# Fitting a nanobody to a helical face of a nucleotidyltransferase domain

The site on this target, a nucleotidyltransferase domain-containing protein from Gammaproteobacteria, posed a mixed chemical problem. A helix exposed phenylalanine, methionine and isoleucine side chains among charged and polar neighbours, so a binder had to cover a greasy strip while accommodating groups that are costly to take out of water. All structures and binding effects described here were computed, and none was measured.

Target sequence: MIEQDFIRCKRQLLKLAEADPQINALWLYGSHAKGLAHEYSDLDLAVQFTRHETDVFTRRMRPEMLLIDWQQSLQLGDGQLSVIDLMQAPILLGIEVIQANTLWYCRERGLMMQGVGKIMSRYEIDYLQQEKITAAEGYGR

Starting nanobody: DVQLVESGGGLVQPGGSLRLSCAASESHLSLKSMAWYRQGPGEQRELVAVISYSGKTNYADSVKGRFTISRDNAKNMVYLLMSNLRPEDTAVYYCNRLSEEPWGQGTQVTVSS

The two are predicted to dock like this:
Amino acid sequence: MIEQDFIRCKRQLLKLAEADPQINALWLYGSHAKGLAHEYSDLDLAVQFTRHETDVFTRRMRPEMLLIDWQQSLQLGDGQLSVIDLMQAPILLGIEVIQANTLWYCRERGLMMQGVGKIMSRYEIDYLQQEKITAAEGYGR
Amino acid sequence: DVQLVESGGGLVQPGGSLRLSCAASESHLSLKSMAWYRQGPGEQRELVAVISYSGKTNYADSVKGRFTISRDNAKNMVYLLMSNLRPEDTAVYYCNRLSEEPWGQGTQVTVSS
Repeated sequence: MIEQDFIRCKRQLLKLAEADPQINALWLYGSHAKGLAHEYSDLDLAVQFTRHETDVFTRRMRPEMLLIDWQQSLQLGDGQLSVIDLMQAPILLGIEVIQANTLWYCRERGLMMQGVGKIMSRYEIDYLQQEKITAAEGYGR
Repeated sequence: DVQLVESGGGLVQPGGSLRLSCAASESHLSLKSMAWYRQGPGEQRELVAVISYSGKTNYADSVKGRFTISRDNAKNMVYLLMSNLRPEDTAVYYCNRLSEEPWGQGTQVTVSS
């Protein structure tokens, strides 16, 4: 998206997140966070929700319905916006969000840091430990 | 604050129909997705249907094709049209914003011979 639309969307998203008690934290990631965005780049957002949700269907629907409502509020078309639930994302995508290090909004910092910590621990267990095992098998000769 | 009041529940025979209504006690629910949940005896509350402000809908597999969620933004109303009701649809039905918000008292739907 062009710079004028990005600035407008960021300003409006900060207000929308602050007004919605279901949202604890909001990150920018992807090409806009990396400084690699062009006019066709979508706006990639990750959300941490305030409350754990035990119902599987509700967990799936929260980011999808938020995307639809935000697209309407921001006057964006299909494919211009992406919204993920950070705590439900694939591990590598969660790491990408954390490494982009672009936190736009945070309600409760303690809850935000707990979520980031869970993702980092999961990454170490699932990927770094497997890489250590694979490297050890290769060197064990 | 938005106040939500559910109504339209009752006793109905299998295969019957009911229309549930959700009235907001505030001016409107603009720019917000709305949902119907239900809670059967001894069960956890589950999402049944959701509708965006623009009218986009999604349904739990158990009710797809039988239930229809709709909204009237001018009247601040959300509806659930239930058709071909089954005994397993027996529950207290709740209207709310999507996610964990304060719950109303709900409206009882009982499907029995």

Numbering is sequential along each chain and follows no antibody scheme. Initially, the binder's framework residues L47 and A60 lay against target F57, its CDR2 ran along the helix as far as target Q72, and CDR1 and CDR3 both reached target M65. Each candidate was made from the current lead, beginning with this design.

## S52R

Binder S52, in CDR2, rested against target I68. The calculation strongly disfavored arginine here, and the substitution was dropped. No reliable binding mode emerged, probably because so long a side chain had little room against the helix.

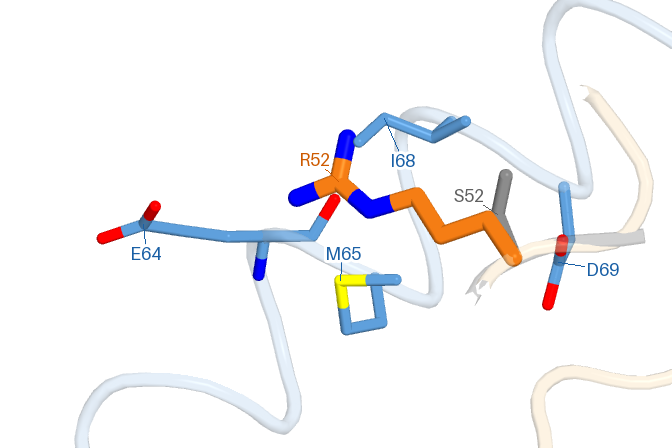
S52R is overlaid on the earlier pose near target E64, M65, I68 and D69, with the old side chain gray, the new one orange and target residues blue. Throughout, dashed lines are the polar contacts of just the one model drawn; the description keeps to bonds found in a majority of the models.

## V50A, Y53F and L98V

Binder V50 covered target M61 and M65, while Y53 leaned on target Q72. In CDR3, L98 touched both methionines and target R62, and its backbone hydrogen-bonded to target Q22. The triple candidate was expected to be a much weaker binder and was set aside. Its placement was uncertain. Shortening two aliphatic side chains may have uncovered the methionines, but no single substitution could be blamed.

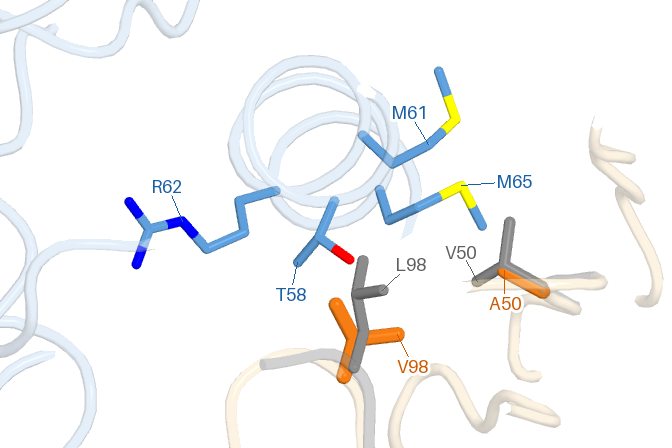
L98V and V50A are superimposed on the earlier pose beside target T58, M61, R62 and M65.

## S54L, Y59Q and L98Y

In the binder's CDR2, S54 grazed target I68 and Q72, and Y59 only brushed target F57. Binder L98 was seated against target M61, R62 and M65. Together, the substitutions were predicted to destabilize the complex severely, leaving the current lead unchanged. The candidate had no dependable pose. A rigid tyrosine might have fitted poorly in leucine's place, although the other changes could have contributed.

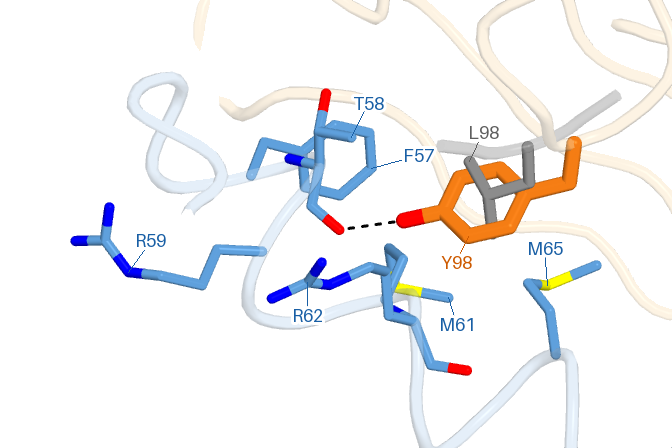
L98Y is shown among target F57, T58, M61, R62 and M65.

## L98G

This candidate removed only the binder side chain that lay across target M61, R62 and M65. It was heavily disfavored by the calculation and discarded, with no convincing complex to inspect. Glycine could in principle still have made the backbone hydrogen bond to target Q22, so the likely costs were lost hydrophobic contact and a floppier CDR3.

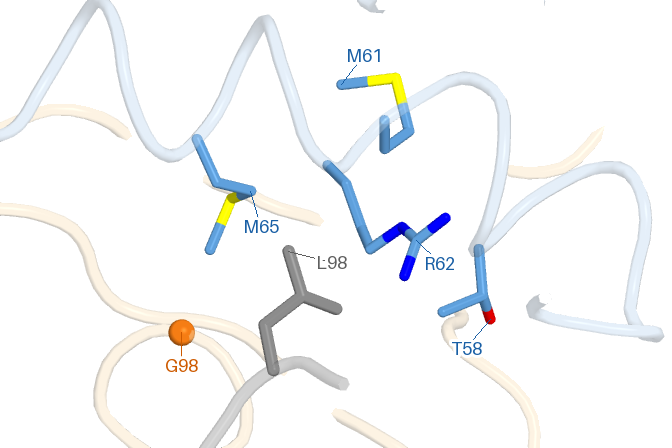
L98G appears with target T58, M61, R62 and M65.

## Y53H

The ring of binder Y53 lay against target Q72. With histidine in its place, the nanobody was expected to be a far weaker binder, so tyrosine stayed. New contacts could not be assigned reliably. A smaller, more polar ring perhaps offered the glutamine a poorer surface to rest on.

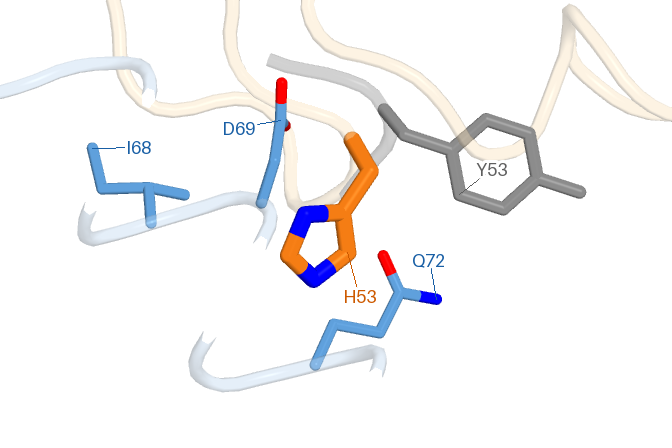
Y53H is drawn beside target I68, D69 and Q72.

## S99G

Binder S99, in CDR3, made only glancing contact with target Q22, T58 and R62. The calculation favored glycine, and this candidate became the current lead. The G99 backbone hydrogen-bonded to target R51, and binder E100 came to rest on target Q22, while binder L47 lost contact with target T58. Glycine tolerates backbone angles that other residues avoid, which plausibly let CDR3 settle against the target's loops.

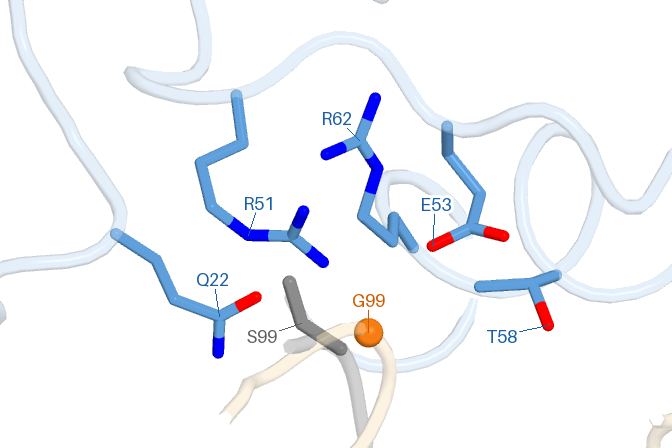
S99G is shown with target Q22, R51, E53, T58 and R62.

## G99K

Lysine next replaced binder G99, whose backbone was bonded to target R51. This was predicted to destabilize the complex greatly, and glycine was retained. No trustworthy arrangement was found. Restoring a side chain may have undone the loop's fit, and this one also brought positive charge toward target R51 and R62.

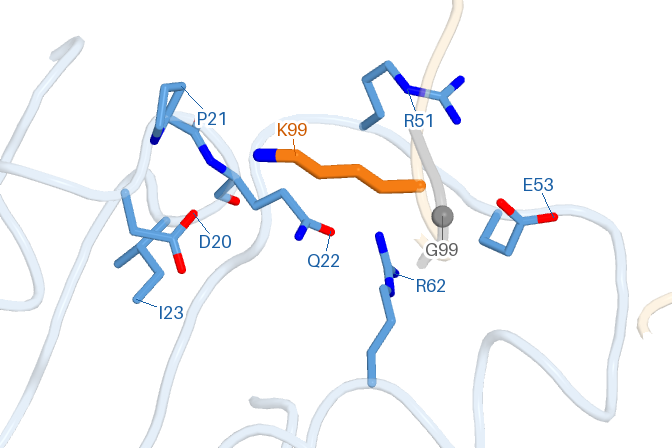
G99K is laid onto the earlier pose near target D20, Q22, R51, E53 and R62.

## S33T

Binder S33, in CDR1, touched target M65 and hydrogen-bonded to target D69. Threonine, which keeps the hydroxyl and adds a methyl group, was strongly disfavored by the calculation and was not kept. The binding geometry became uncertain. In a close-fitting spot, the extra branch could have crowded the methionine or turned the hydroxyl away from the carboxylate.

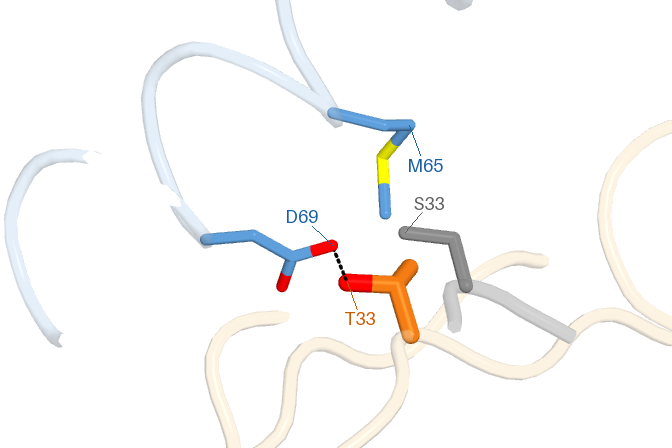
S33T is pictured next to target M65 and D69.

## E101R

Binder E101, in CDR3, formed a salt bridge with target R51, and arginine reversed its charge. The substitution was predicted to stabilize the complex and joined G99 in the current lead. R101 packed against R51 despite their like charges. Farther away, the binder's S54 backbone gained a hydrogen bond to target Q72, and binder S52 renewed its contact with target I68. Arginines can stack through their flat guanidinium groups, so such packing, or a small shift of the whole binder, may have outweighed the repulsion.

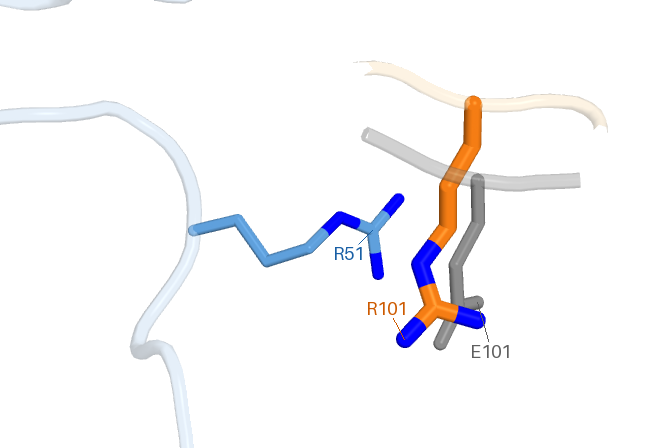
E101R is shown alongside target R51.

## R101K

Lysine preserved the positive charge of binder R101, which lay against target R51. A much weaker binder was expected from this change, so arginine remained. K101 still packed on R51 with the charges close, but the bond from the binder's S54 backbone to target Q72 disappeared. Positive charge alone evidently did not account for arginine's advantage, which may have come from its planar, delocalized head group.

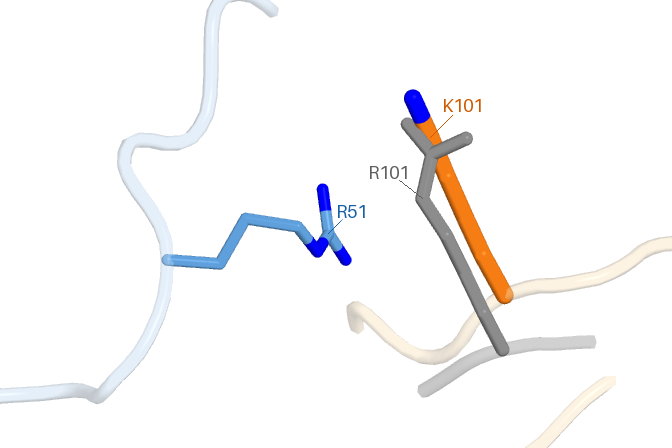
R101K is drawn with target R51.

## S52V

Valine put a branched hydrophobic group where binder S52 met target I68. The calculation disfavored it by a wide margin, and the current lead stood. Although valine suits isoleucine chemically, the candidate had no well-defined pose, suggesting that space mattered more here than greasiness.

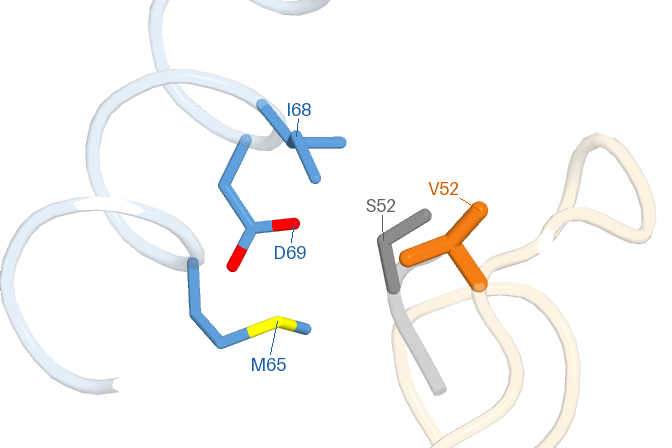
S52V appears beside target M65, I68 and D69.

## S52I

The same binder serine, still against target I68, was then exchanged for isoleucine. This substitution was predicted to destabilize the complex markedly and was rejected. It gave no credible docking geometry. As with arginine and valine, excess bulk probably held CDR2 away from the helix.

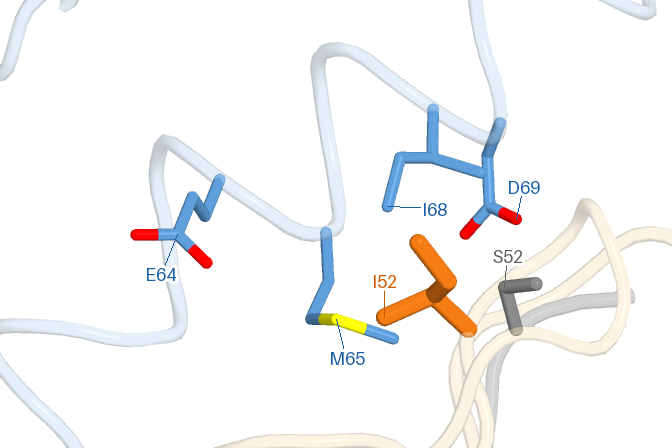
S52I is overlaid on the earlier pose with target E64, M65, I68 and D69.

## L31G, K32Y and S52A

In the binder's CDR1, L31 skimmed target D69 and S73, and K32 formed a salt bridge with target D20. Binder S52 touched target I68. The combination was expected to be a stronger binder, and all three substitutions entered the current lead.

G31 remained in faint contact with D69, Y32 packed against D20, and A52 kept the contact with I68. Binder Y53 and N58 lost their packing on target Q72 and F57, respectively, while binder E100 no longer sat near the like charge of target D20. Alanine may have supplied a nonpolar surface small enough to fit, and tyrosine a broader contact, but the individual contributions were not separated.

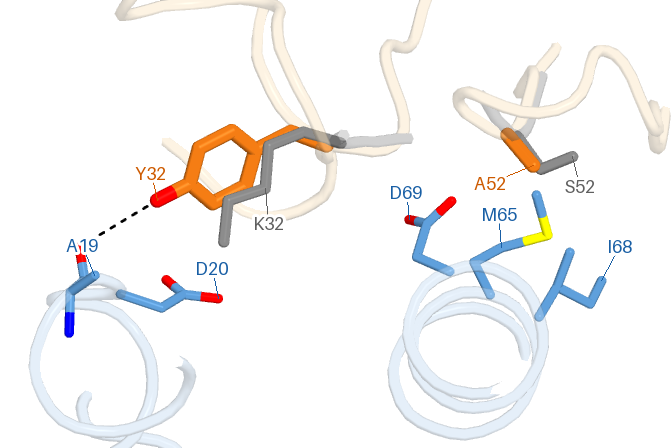
S52A and K32Y are shown with target A19, D20, M65, I68 and D69.

## S54N

Binder S54 held target Q72 through a backbone hydrogen bond. Asparagine at this position was sharply disfavored by the calculation and went no further. The complex could not be modelled with confidence. A larger side chain might have disturbed the CDR2 turn that presented the backbone to the glutamine.

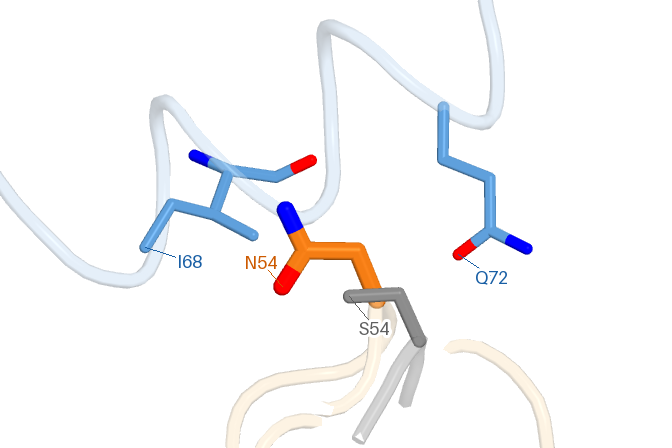
S54N is superimposed on the earlier pose beside target I68 and Q72.

## S54L

Leucine, earlier part of a triple substitution, was now tried alone at binder S54, the backbone partner of target Q72. The candidate was expected to be a far weaker binder, and serine was kept. L54 packed against Q72, but the hydrogen bond was gone. Taken with asparagine, this suggested that a small residue was needed for the backbone to approach closely.

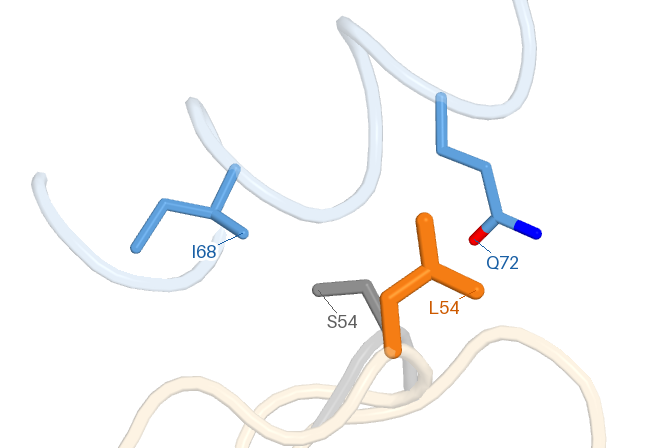
S54L is pictured with target I68 and Q72.

## S33R, V50R and R101F

Binder S33 touched target M65 and bonded to target D69 through both backbone and side chain. Binder V50 covered target M61 and M65, and R101 lay on target R51. Replacing all three was predicted to destabilize the complex profoundly, so none was carried forward. No clear binding mode remained. Two long, charged side chains directed at the methionine patch were a plausible cause, though the phenylalanine's part was unknown.

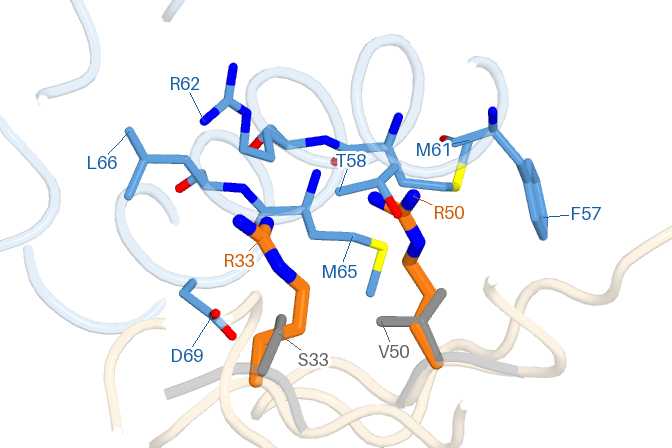
S33R and V50R are laid onto the earlier pose near target F57, M61, R62, M65 and D69.

## T57A

Binder T57, in CDR2, had no persistent contact with the target. Alanine was favored by the calculation and was taken into the current lead. It made no lasting contact either, so the interface contacts did not explain the gain.

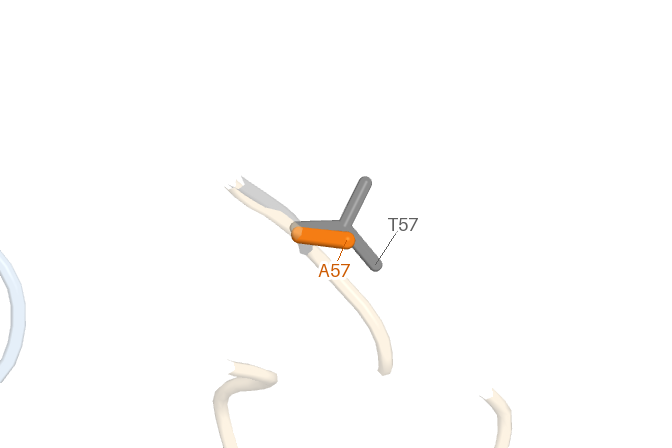
T57A is shown with no target residue close enough to be drawn.

## R97G

Binder R97, in CDR3, only just reached target P21. The glycine candidate was expected to be a much weaker binder and was not adopted. G97 had no consistent target contact, and the backbone hydrogen bonds from binder L98 to target Q22 and from binder S54 to target Q72 were both lost. R97 probably helped to hold CDR3 in shape, and through it the seating of the nanobody.

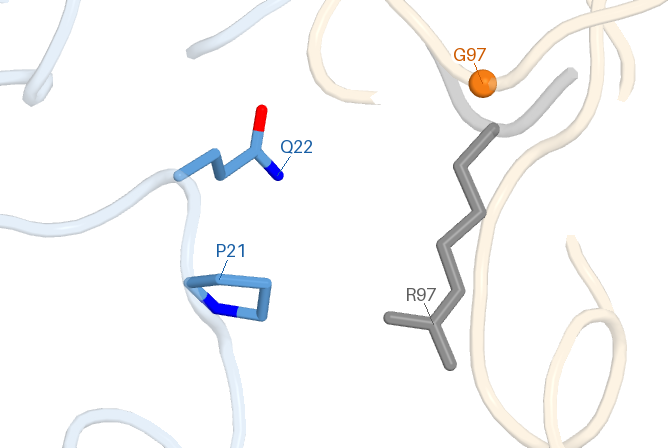
R97G is drawn near target P21 and Q22.

## The design with L31G, K32Y, S52A, T57A, S99G and E101R

The best design overall was the one completed by T57A, and the calculation favored it strongly over the start.

Final nanobody: DVQLVESGGGLVQPGGSLRLSCAASESHLSGYSMAWYRQGPGEQRELVAVIAYSGKANYADSVKGRFTISRDNAKNMVYLLMSNLRPEDTAVYYCNRLGERPWGQGTQVTVSS

Its interface was predicted with confidence. Around the hydrophobic centre, binder Y32 hydrogen-bonded to the backbone of target A19, framework Y37 bonded to target T58, and the binder's Y53 backbone joined S33 in engaging target D69.

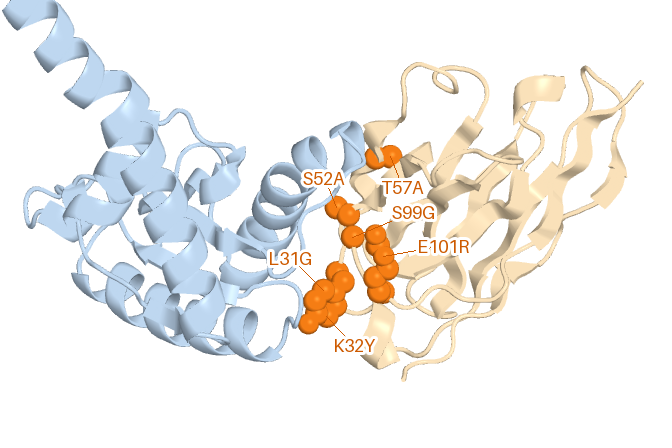
The whole final complex is shown with the target pale blue, the binder pale orange and the side chains that differ from the start as orange spheres.

## What this target wants from a binder

The predictions favored hydrophobic cover for target F57, M61 and M65, supplied chiefly by binder L47, V50, A60 and L98. Of these, only L98 was changed alone, and losing its side chain was very costly. Close to the helix they favored small binder residues: serine at 33 for target D69, alanine or serine at 52 against target I68, and serine at 54 with its backbone bonded to target Q72. Tyrosine was preferred to histidine at 53.

Toward the target's loops, the preferred binder had glycine at 99 and arginine at 101 beside target R51, kept R97 as a likely support for CDR3, and carried Y32 against target D20, although that tyrosine was never tested alone. The predictions argued against extra bulk at 33, 52, 54 or 99, against glycine at 97 or 98, and against treating lysine as a stand-in for arginine at 101.